The target was a Roadblock/LAMTOR2 domain-containing protein from Gammaproteobacteria. Its site combined an exposed β-strand edge with a largely hydrophobic surface formed by the neighbouring helices and sheet.

Target sequence: MAKAVASIPECLAGGVVDMDSGMLVGVKTVDSHPQEVLDMLSAATHDLFQGPNVVTIENMFKKARGLDLDDFHYFKEIIVNSENLIHVFIRGKQNPQYVTTFVCRLSANLGMVLTKARAQMPILEAAI

Starting minibinder, 64 residues: MKVRKLTKKELELAKEAQEIIRQAKLKAMDEFEKNGGDGDVTATINVSPELFFLYMRYMYLKRQ

Predicted complex (target, then binder):
């Protein structure tokens, strides 16, 4: 995780959330962050990818296509733009139960942040 | 250190943020369907930092 955070432009923190437990595993912060902020980010990451609203949306799509209502999740990347921070969330391809999150300053180039974050995913997943 | 409970006004704002996020996901899924429904879905969400922080706090408190 530390190498991934160092490689991403203006990155302040990175972590992995286990969707099965909802727990933050493997965290690195550049600046001091209160544990409660990390815990809130973990809970938000779980809701963003597997909360009731997203499951409902995914099930609506599956029904419209005549598919089984299985555990497949269509949302792989979520980007939250705020006025001061960029949050990037990426679901693992090899391990879809893990969602990787990065927090960067708004001054970061979004395209470069995404390119670098995507490049780190195979490296981070291989370390499992 | 504990995360304090949301006031009534803060809860209203957290639910506003939750609705913004839900609408962004609906839009992303609609565009995915229109483009053939293949590949991965990416959602982009634009929210103020205050709303997103309250959303995160709300999600954490719901788990307690």
């Amino acid at each position: 995780m530390a190498k991934a955070v160092a490689s991403i432009p203006e990155c302040l923190a990175g972590g992995v959330v286990d969707m099965d437990s909802g727990m933050l595993v493997g965290v690195k912060t550049v600046d001091s962050h209160p544990q409660e902020v990390l815990d809130m980010l973990s809970a938000a990451t779980h809701d963003l990818f597997q909360g009731p609203n997203v499951v409902t949306i995914e099930n609506m799509f599956k029904k419209a296509r005549g598919l089984d209502l299985d555990d497949f999740h269509y949302f792989k990347e979520i980007i939250v733009n705020s006025e001061n921070l960029i949050h990037v969330f990426i679901r693992g391809k090899q391990n879809p139960q893990y969602v990787t999150t990065f927090v960067c300053r708004l001054s970061a180039n979004l395209g470069m942040v995404l390119t670098k974050a995507r490049a780190q995913m195979p490296i981070l997943e291989a370390a499992i | 250190m504990k995360v304090r409970k949301l006031t009534k006004k803060e809860l209203e704002l957290a639910k506003e943020a939750q609705e913004i996020i839900r609408q962004a996901k609906l839009k992303a899924m609609d565009e995915f369907e229109k483009n053939g429904g293949d590949g991965d879905v990416t959602a982009t969400i634009n929210v103020s930092p205050e709303l997103f922080f309250l959303y995160m706090r709300y999600m954490y408190l719901k788990r307690q």

The binder paired its strand with the target's edge from Tyr74 to Asn81. Its first helix lay against target Val54, Ile57 and Phe61, and its second covered target Met40, Ala44 and Asp47. All structures and binding effects described here were predicted by computer, and none was measured in a laboratory.

The first trial combined K25Y, V41I, I45V and V47I and was predicted to be helpful. Binder Tyr25 kept the lysine's hydrogen bond to the backbone of target Leu48 and extended its packing to target Ile57 and Ile78, while the three strand mutations preserved their contacts. A ring plausibly suited this greasy patch better than a charged chain, though it was not tested alone. This design became the parent, the running best on which further mutations were made.

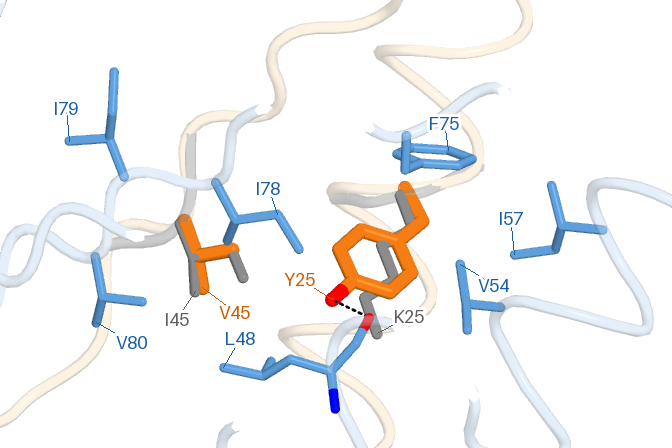
K25Y and I45V near target Leu48, Ile57, Ile78 and Val80, with old side chains gray, new ones orange and target residues blue. Dashes in these pictures mark polar contacts in a single prediction; the text follows the consensus of the predictions, so the two can differ.

Together, D40W, I47N, S48H and Y55V were predicted to be very harmful, and the binder could no longer be placed reliably. In the parent, Asp40 formed a salt bridge with target Lys76, and Tyr55 hydrogen-bonded to target Asp47 while covering nearby hydrophobic residues. Neither replacement could offer the same chemistry, which may have contributed.

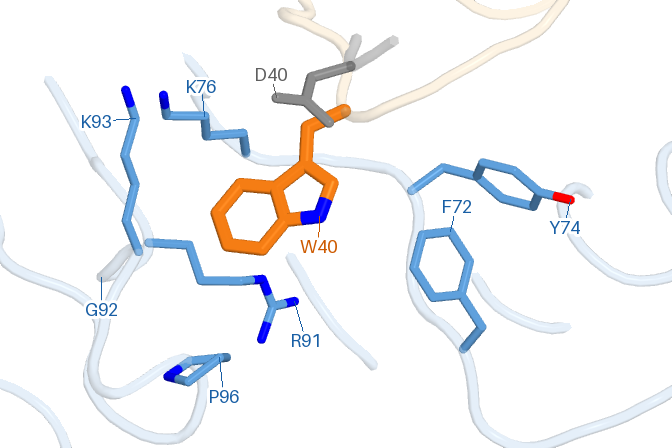
D40W near target Phe72, Tyr74, Lys76 and Lys93.

Next came Y25L, Y55W, R57E and R63M, a set predicted to be harmful. Binder Leu25 lost the hydrogen bond to target Leu48, Trp55 lost the one to target Asp47, and Met63 lost those to the backbone of target Gly22 and Ser42. Much of the packing survived, so the missing polar contacts were a possible cause.

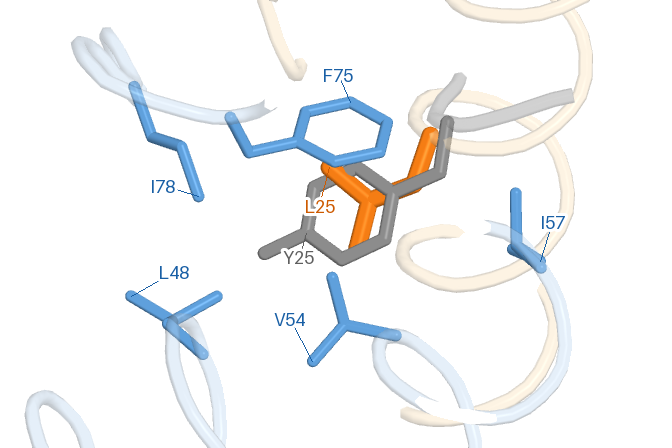
Y25L among target Leu48, Val54, Ile57, Phe75 and Ile78.

L13K, K15L, P49A and R57M were predicted to be helpful as a group. Binder Ala49 traded proline's packing against target Ser82 and Asn84 for a backbone hydrogen bond to target Glu83. Unlike proline, alanine has a backbone NH to donate, which could explain the gain. Binder Phe52 also reached target Phe89, Met57 stayed against target Met40, and binder positions 13 and 15 made no lasting contact. All four mutations were carried forward.

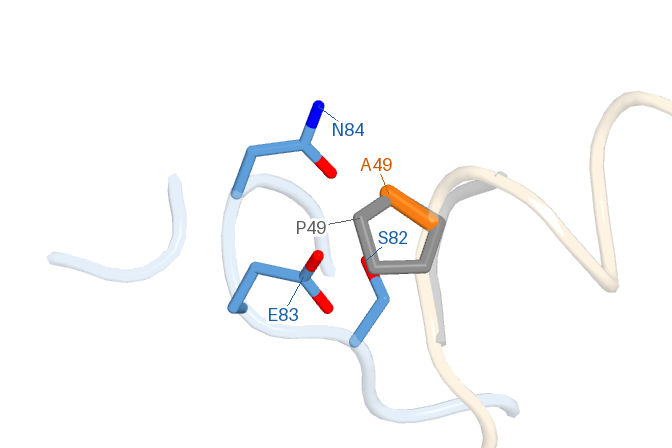
P49A beside target Ser82, Glu83 and Asn84.

On its own, D38E was predicted to be harmless, with no real gain. Neither acidic side chain in this binder loop engaged the target consistently, and the parent was kept.

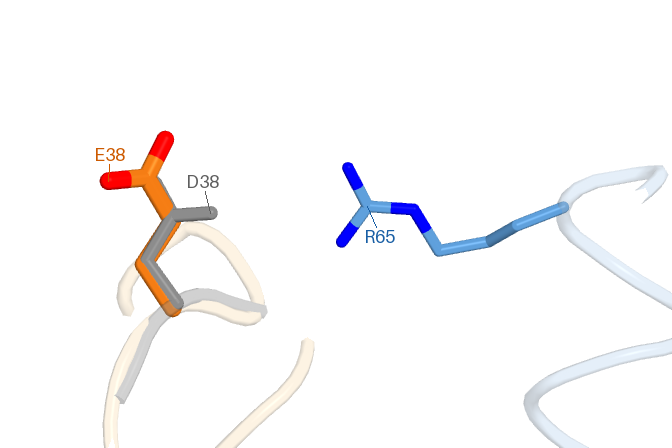
D38E with target Arg65.

The prediction for Y25F was that it would be harmless. Binder Phe25 gave up the hydrogen bond but still nestled against target Leu48, Val54, Phe75 and Ile78, suggesting that the hydroxyl was dispensable as long as the ring remained. The parent retained its tyrosine.

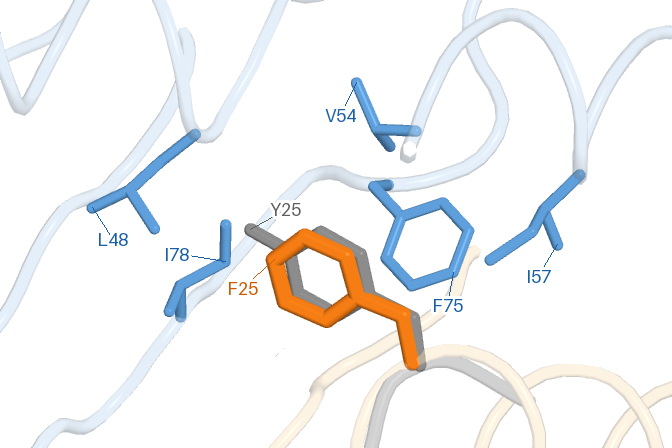
Y25F among target Leu48, Val54, Phe75 and Ile78.

A trial of R22V, A49S, M56S and M59F was predicted to be harmful. Binder Ser49 added hydrogen bonds to target Ser82 and Asn84, but Ser56 no longer reached target Leu41 or Ala44. Binder Phe59 also lost target Ala44, and the salt bridge to target Lys76 disappeared. New polar contacts apparently could not make up for these losses.

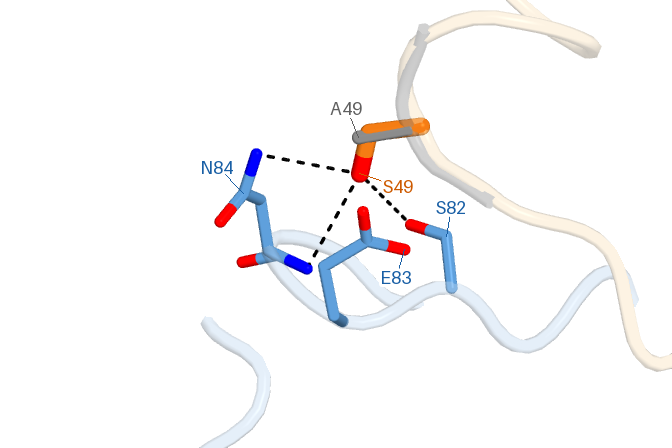
A49S beside target Ser82, Glu83 and Asn84.

The single mutation G39I was predicted to be harmful. Binder Gly39 had only grazed target Tyr74. Isoleucine found target Phe72, but neighbouring binder Asp40 lost its salt bridge to target Lys76. Glycine may have allowed a loop shape that a branched residue resisted.

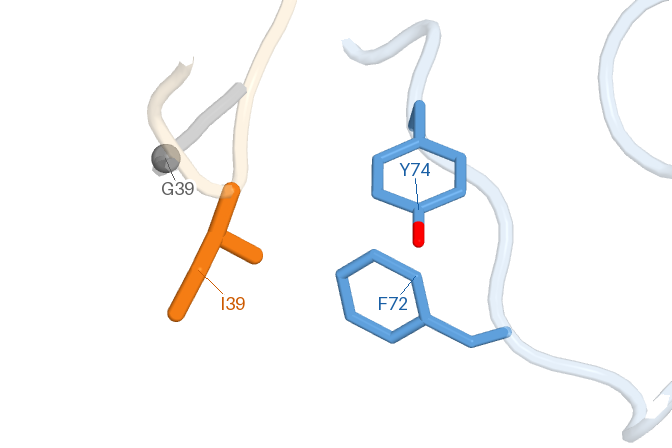
G39I near target Phe72 and Tyr74.

Near the binder's C-terminus, R63W was predicted to be harmful. Tryptophan rested against target Gly22 and His46 but lacked arginine's contact with target Ala43 and its hydrogen bond to the Gly22 backbone. A long, flexible donor seemed to suit this spot better than a bulky ring.

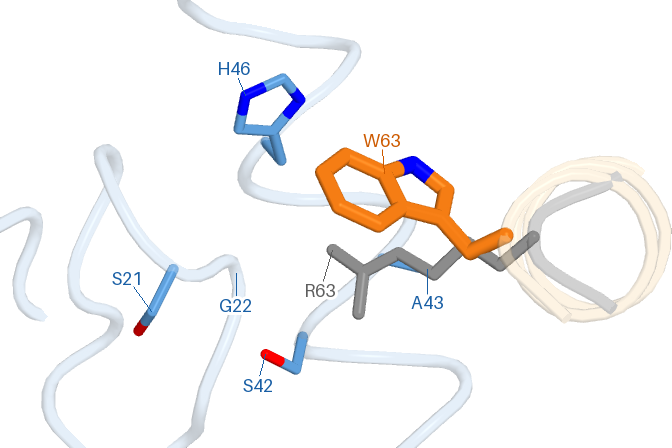
R63W near target Gly22, Ala43 and His46.

Combining I41Y, N46Y, F52S and M56E was predicted to be severely harmful, leaving no dependable model of the complex. The parent's Phe52 had covered target Val80, His87 and Phe89, and its Met56 had covered target Met40, Leu41 and Ala44. A small polar residue and a charged one were probably poor substitutes on such nonpolar surfaces.

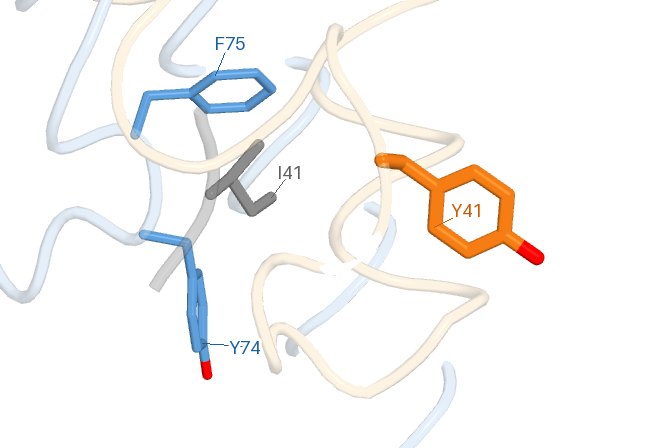
I41Y overlaid on the parent's pose, beside target Tyr74 and Phe75.

D40N, I41N, A43G and I47P were predicted to be very harmful, and the binding arrangement became uncertain. The parent's Ile41, Ala43 and Ile47 all made backbone hydrogen bonds to the target's edge. Glycine loosens a strand and proline removes a backbone donor, so disrupted pairing was a reasonable suspect.

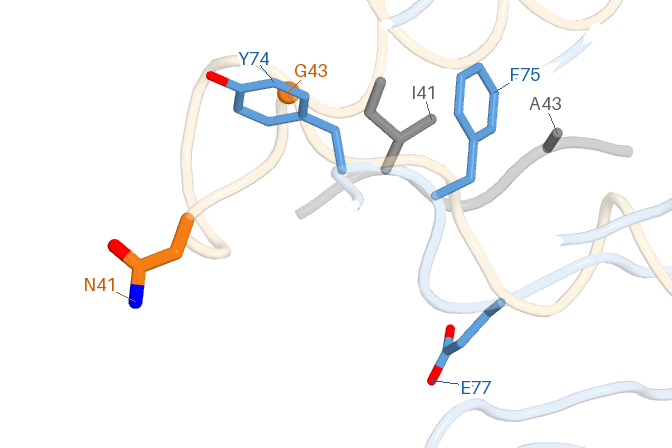
I41N and A43G overlaid on the parent's pose, near target Tyr74, Phe75 and Glu77.

At the binder's N-terminus, M1G was predicted to be helpful and joined the parent. Neither residue held a steady contact with the target, so the contacts did not explain the gain.

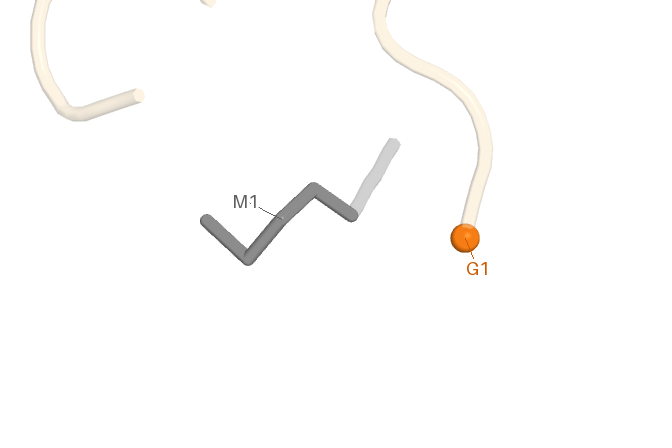
M1G with the old binder overlaid on the new pose and no target residue close enough to draw.

M56F, tried alone, was predicted to be harmful. Phenylalanine touched target Met40, Leu41 and Ala44 just as methionine had, so no lost partner accounted for the result. Perhaps the flexible chain fitted this space more comfortably than a rigid ring.

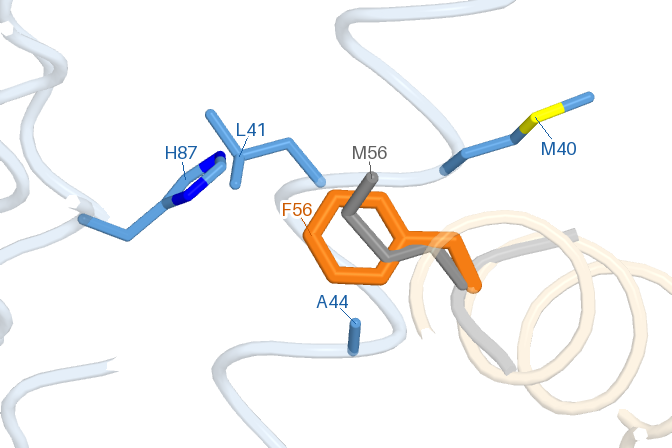
M56F among target Met40, Leu41, Ala44 and His87.

The combination of G36D, I41F, M57I and R63Y was predicted to be strongly harmful. Binder Asp36 lost glycine's backbone hydrogen bond to target Arg65, and Tyr63 lost arginine's bond to target Gly22. Binder Phe41 reached target Phe61 but gave up backbone pairing with target Tyr74, while the first helix shed some packing. The damage may have been spread across several sites.

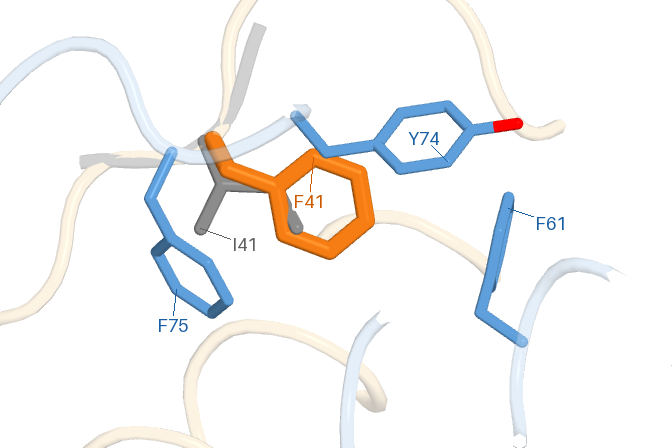
I41F beside target Phe61, Tyr74 and Phe75.

Taken together, R22E, F52W, F53R and Y60E were predicted to be harmless, with no net benefit. Binder Trp52 added packing against target Leu48 and a hydrogen bond to target His87, and Arg53 still lay against target Met40. However, binder Glu60 brought a negative charge close to target Asp39, and Glu22 lost contact with target Asn53. Gains and losses may have cancelled, and the parent stayed unchanged.

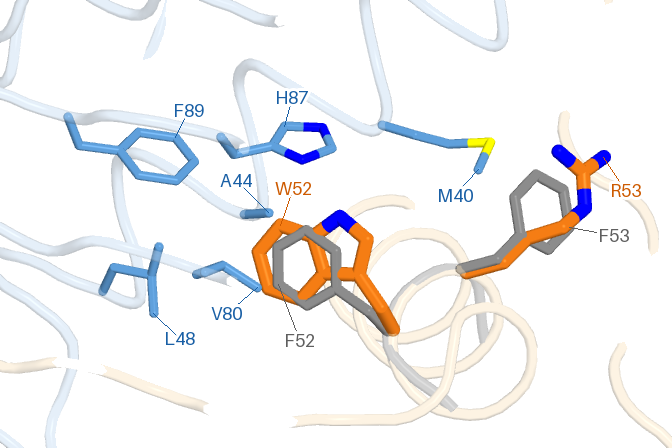
F52W and F53R near target Met40, Leu48, His87 and Phe89.

For Y25I, A43H, I47N and F52H, the predicted effect was very harmful, and no trustworthy placement emerged. The set replaced two of the binder's hydrophobic rings and put a bulky histidine where its Ala43 had tucked against target Phe75. Lost packing and crowding were both plausible causes.

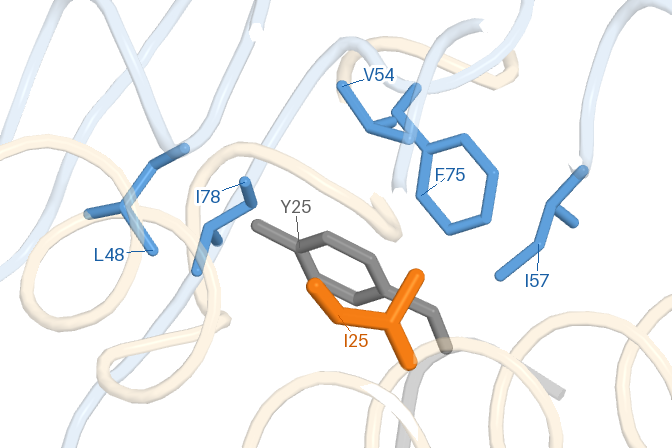
Y25I overlaid on the parent's pose, among target Leu48, Val54, Phe75 and Ile78.

Y25V, L26I, F32Y and D38P were predicted to be highly harmful. The short binder Val25 no longer reached target Leu48 or Ile78, whereas binder Ile26 and Tyr32 kept their partners. The hydrogen bond from binder Gly36 to target Arg65 also vanished, possibly because proline reshaped the loop. No single mutation could be blamed.

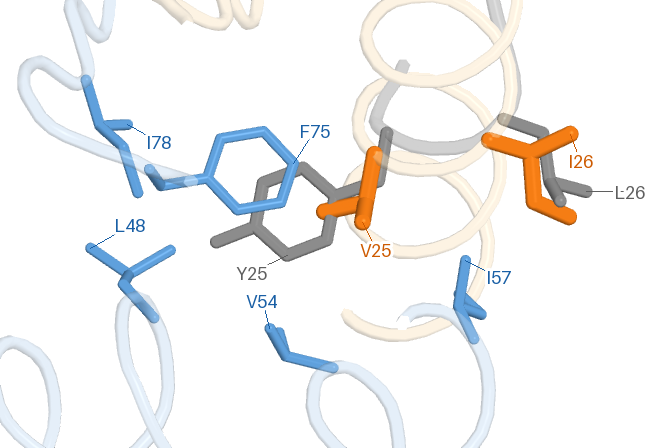
Y25V and L26I near target Leu48, Ile57, Phe75 and Ile78.

R22T was predicted to be harmless, changing little, and was not adopted. Threonine only brushed target Asn53 and Ile57, suggesting that arginine's packing against Asn53 had contributed little.

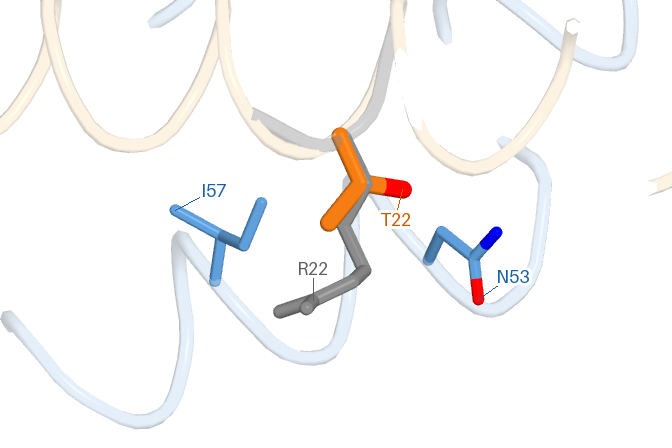
R22T beside target Asn53 and Ile57.

The best design overall was the parent established by M1G, which also carried L13K, K15L, K25Y, V41I, I45V, V47I, P49A and R57M. It was predicted to be far better than the start, with a confidently modelled interface.

Final sequence: GKVRKLTKKELEKALEAQEIIRQAYLKAMDEFEKNGGDGDITATVNISAELFFLYMMYMYLKRQ

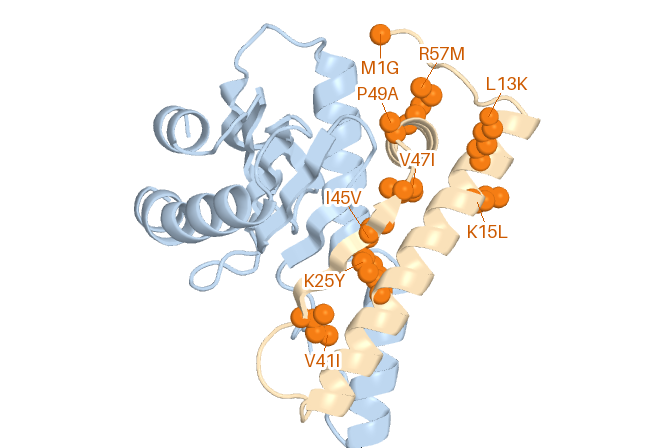
The final complex, with the target pale blue, the binder pale orange and side chains that differ from the start as orange spheres.

Against this target, the predictions favored a binder strand paired with the exposed edge through positions 41, 43, 45 and 47, with a small alanine at 43 and β-branched residues at the others. On the first helix, they favored tyrosine or phenylalanine at 25 to span target Leu48, Val54, Phe75 and Ile78. On the second, they favored a large aromatic at 52 against target Val80, His87 and Phe89, methionine at 56 against target Met40, Leu41 and Ala44, and arginine at 63 to reach the backbone of target Gly22. Binder Ala49 and Tyr55 supplied further hydrogen bonds, although the evidence for them, for position 52 and for the strand came only from grouped mutations.

The predictions also favored keeping the binder's loop glycines, most clearly Gly39, and its Asp40 opposite target Lys76. They disfavored rings at binder positions 56 and 63, along with combinations that put proline or glycine in the strand, a smaller aliphatic residue at 25, or a polar residue at 56.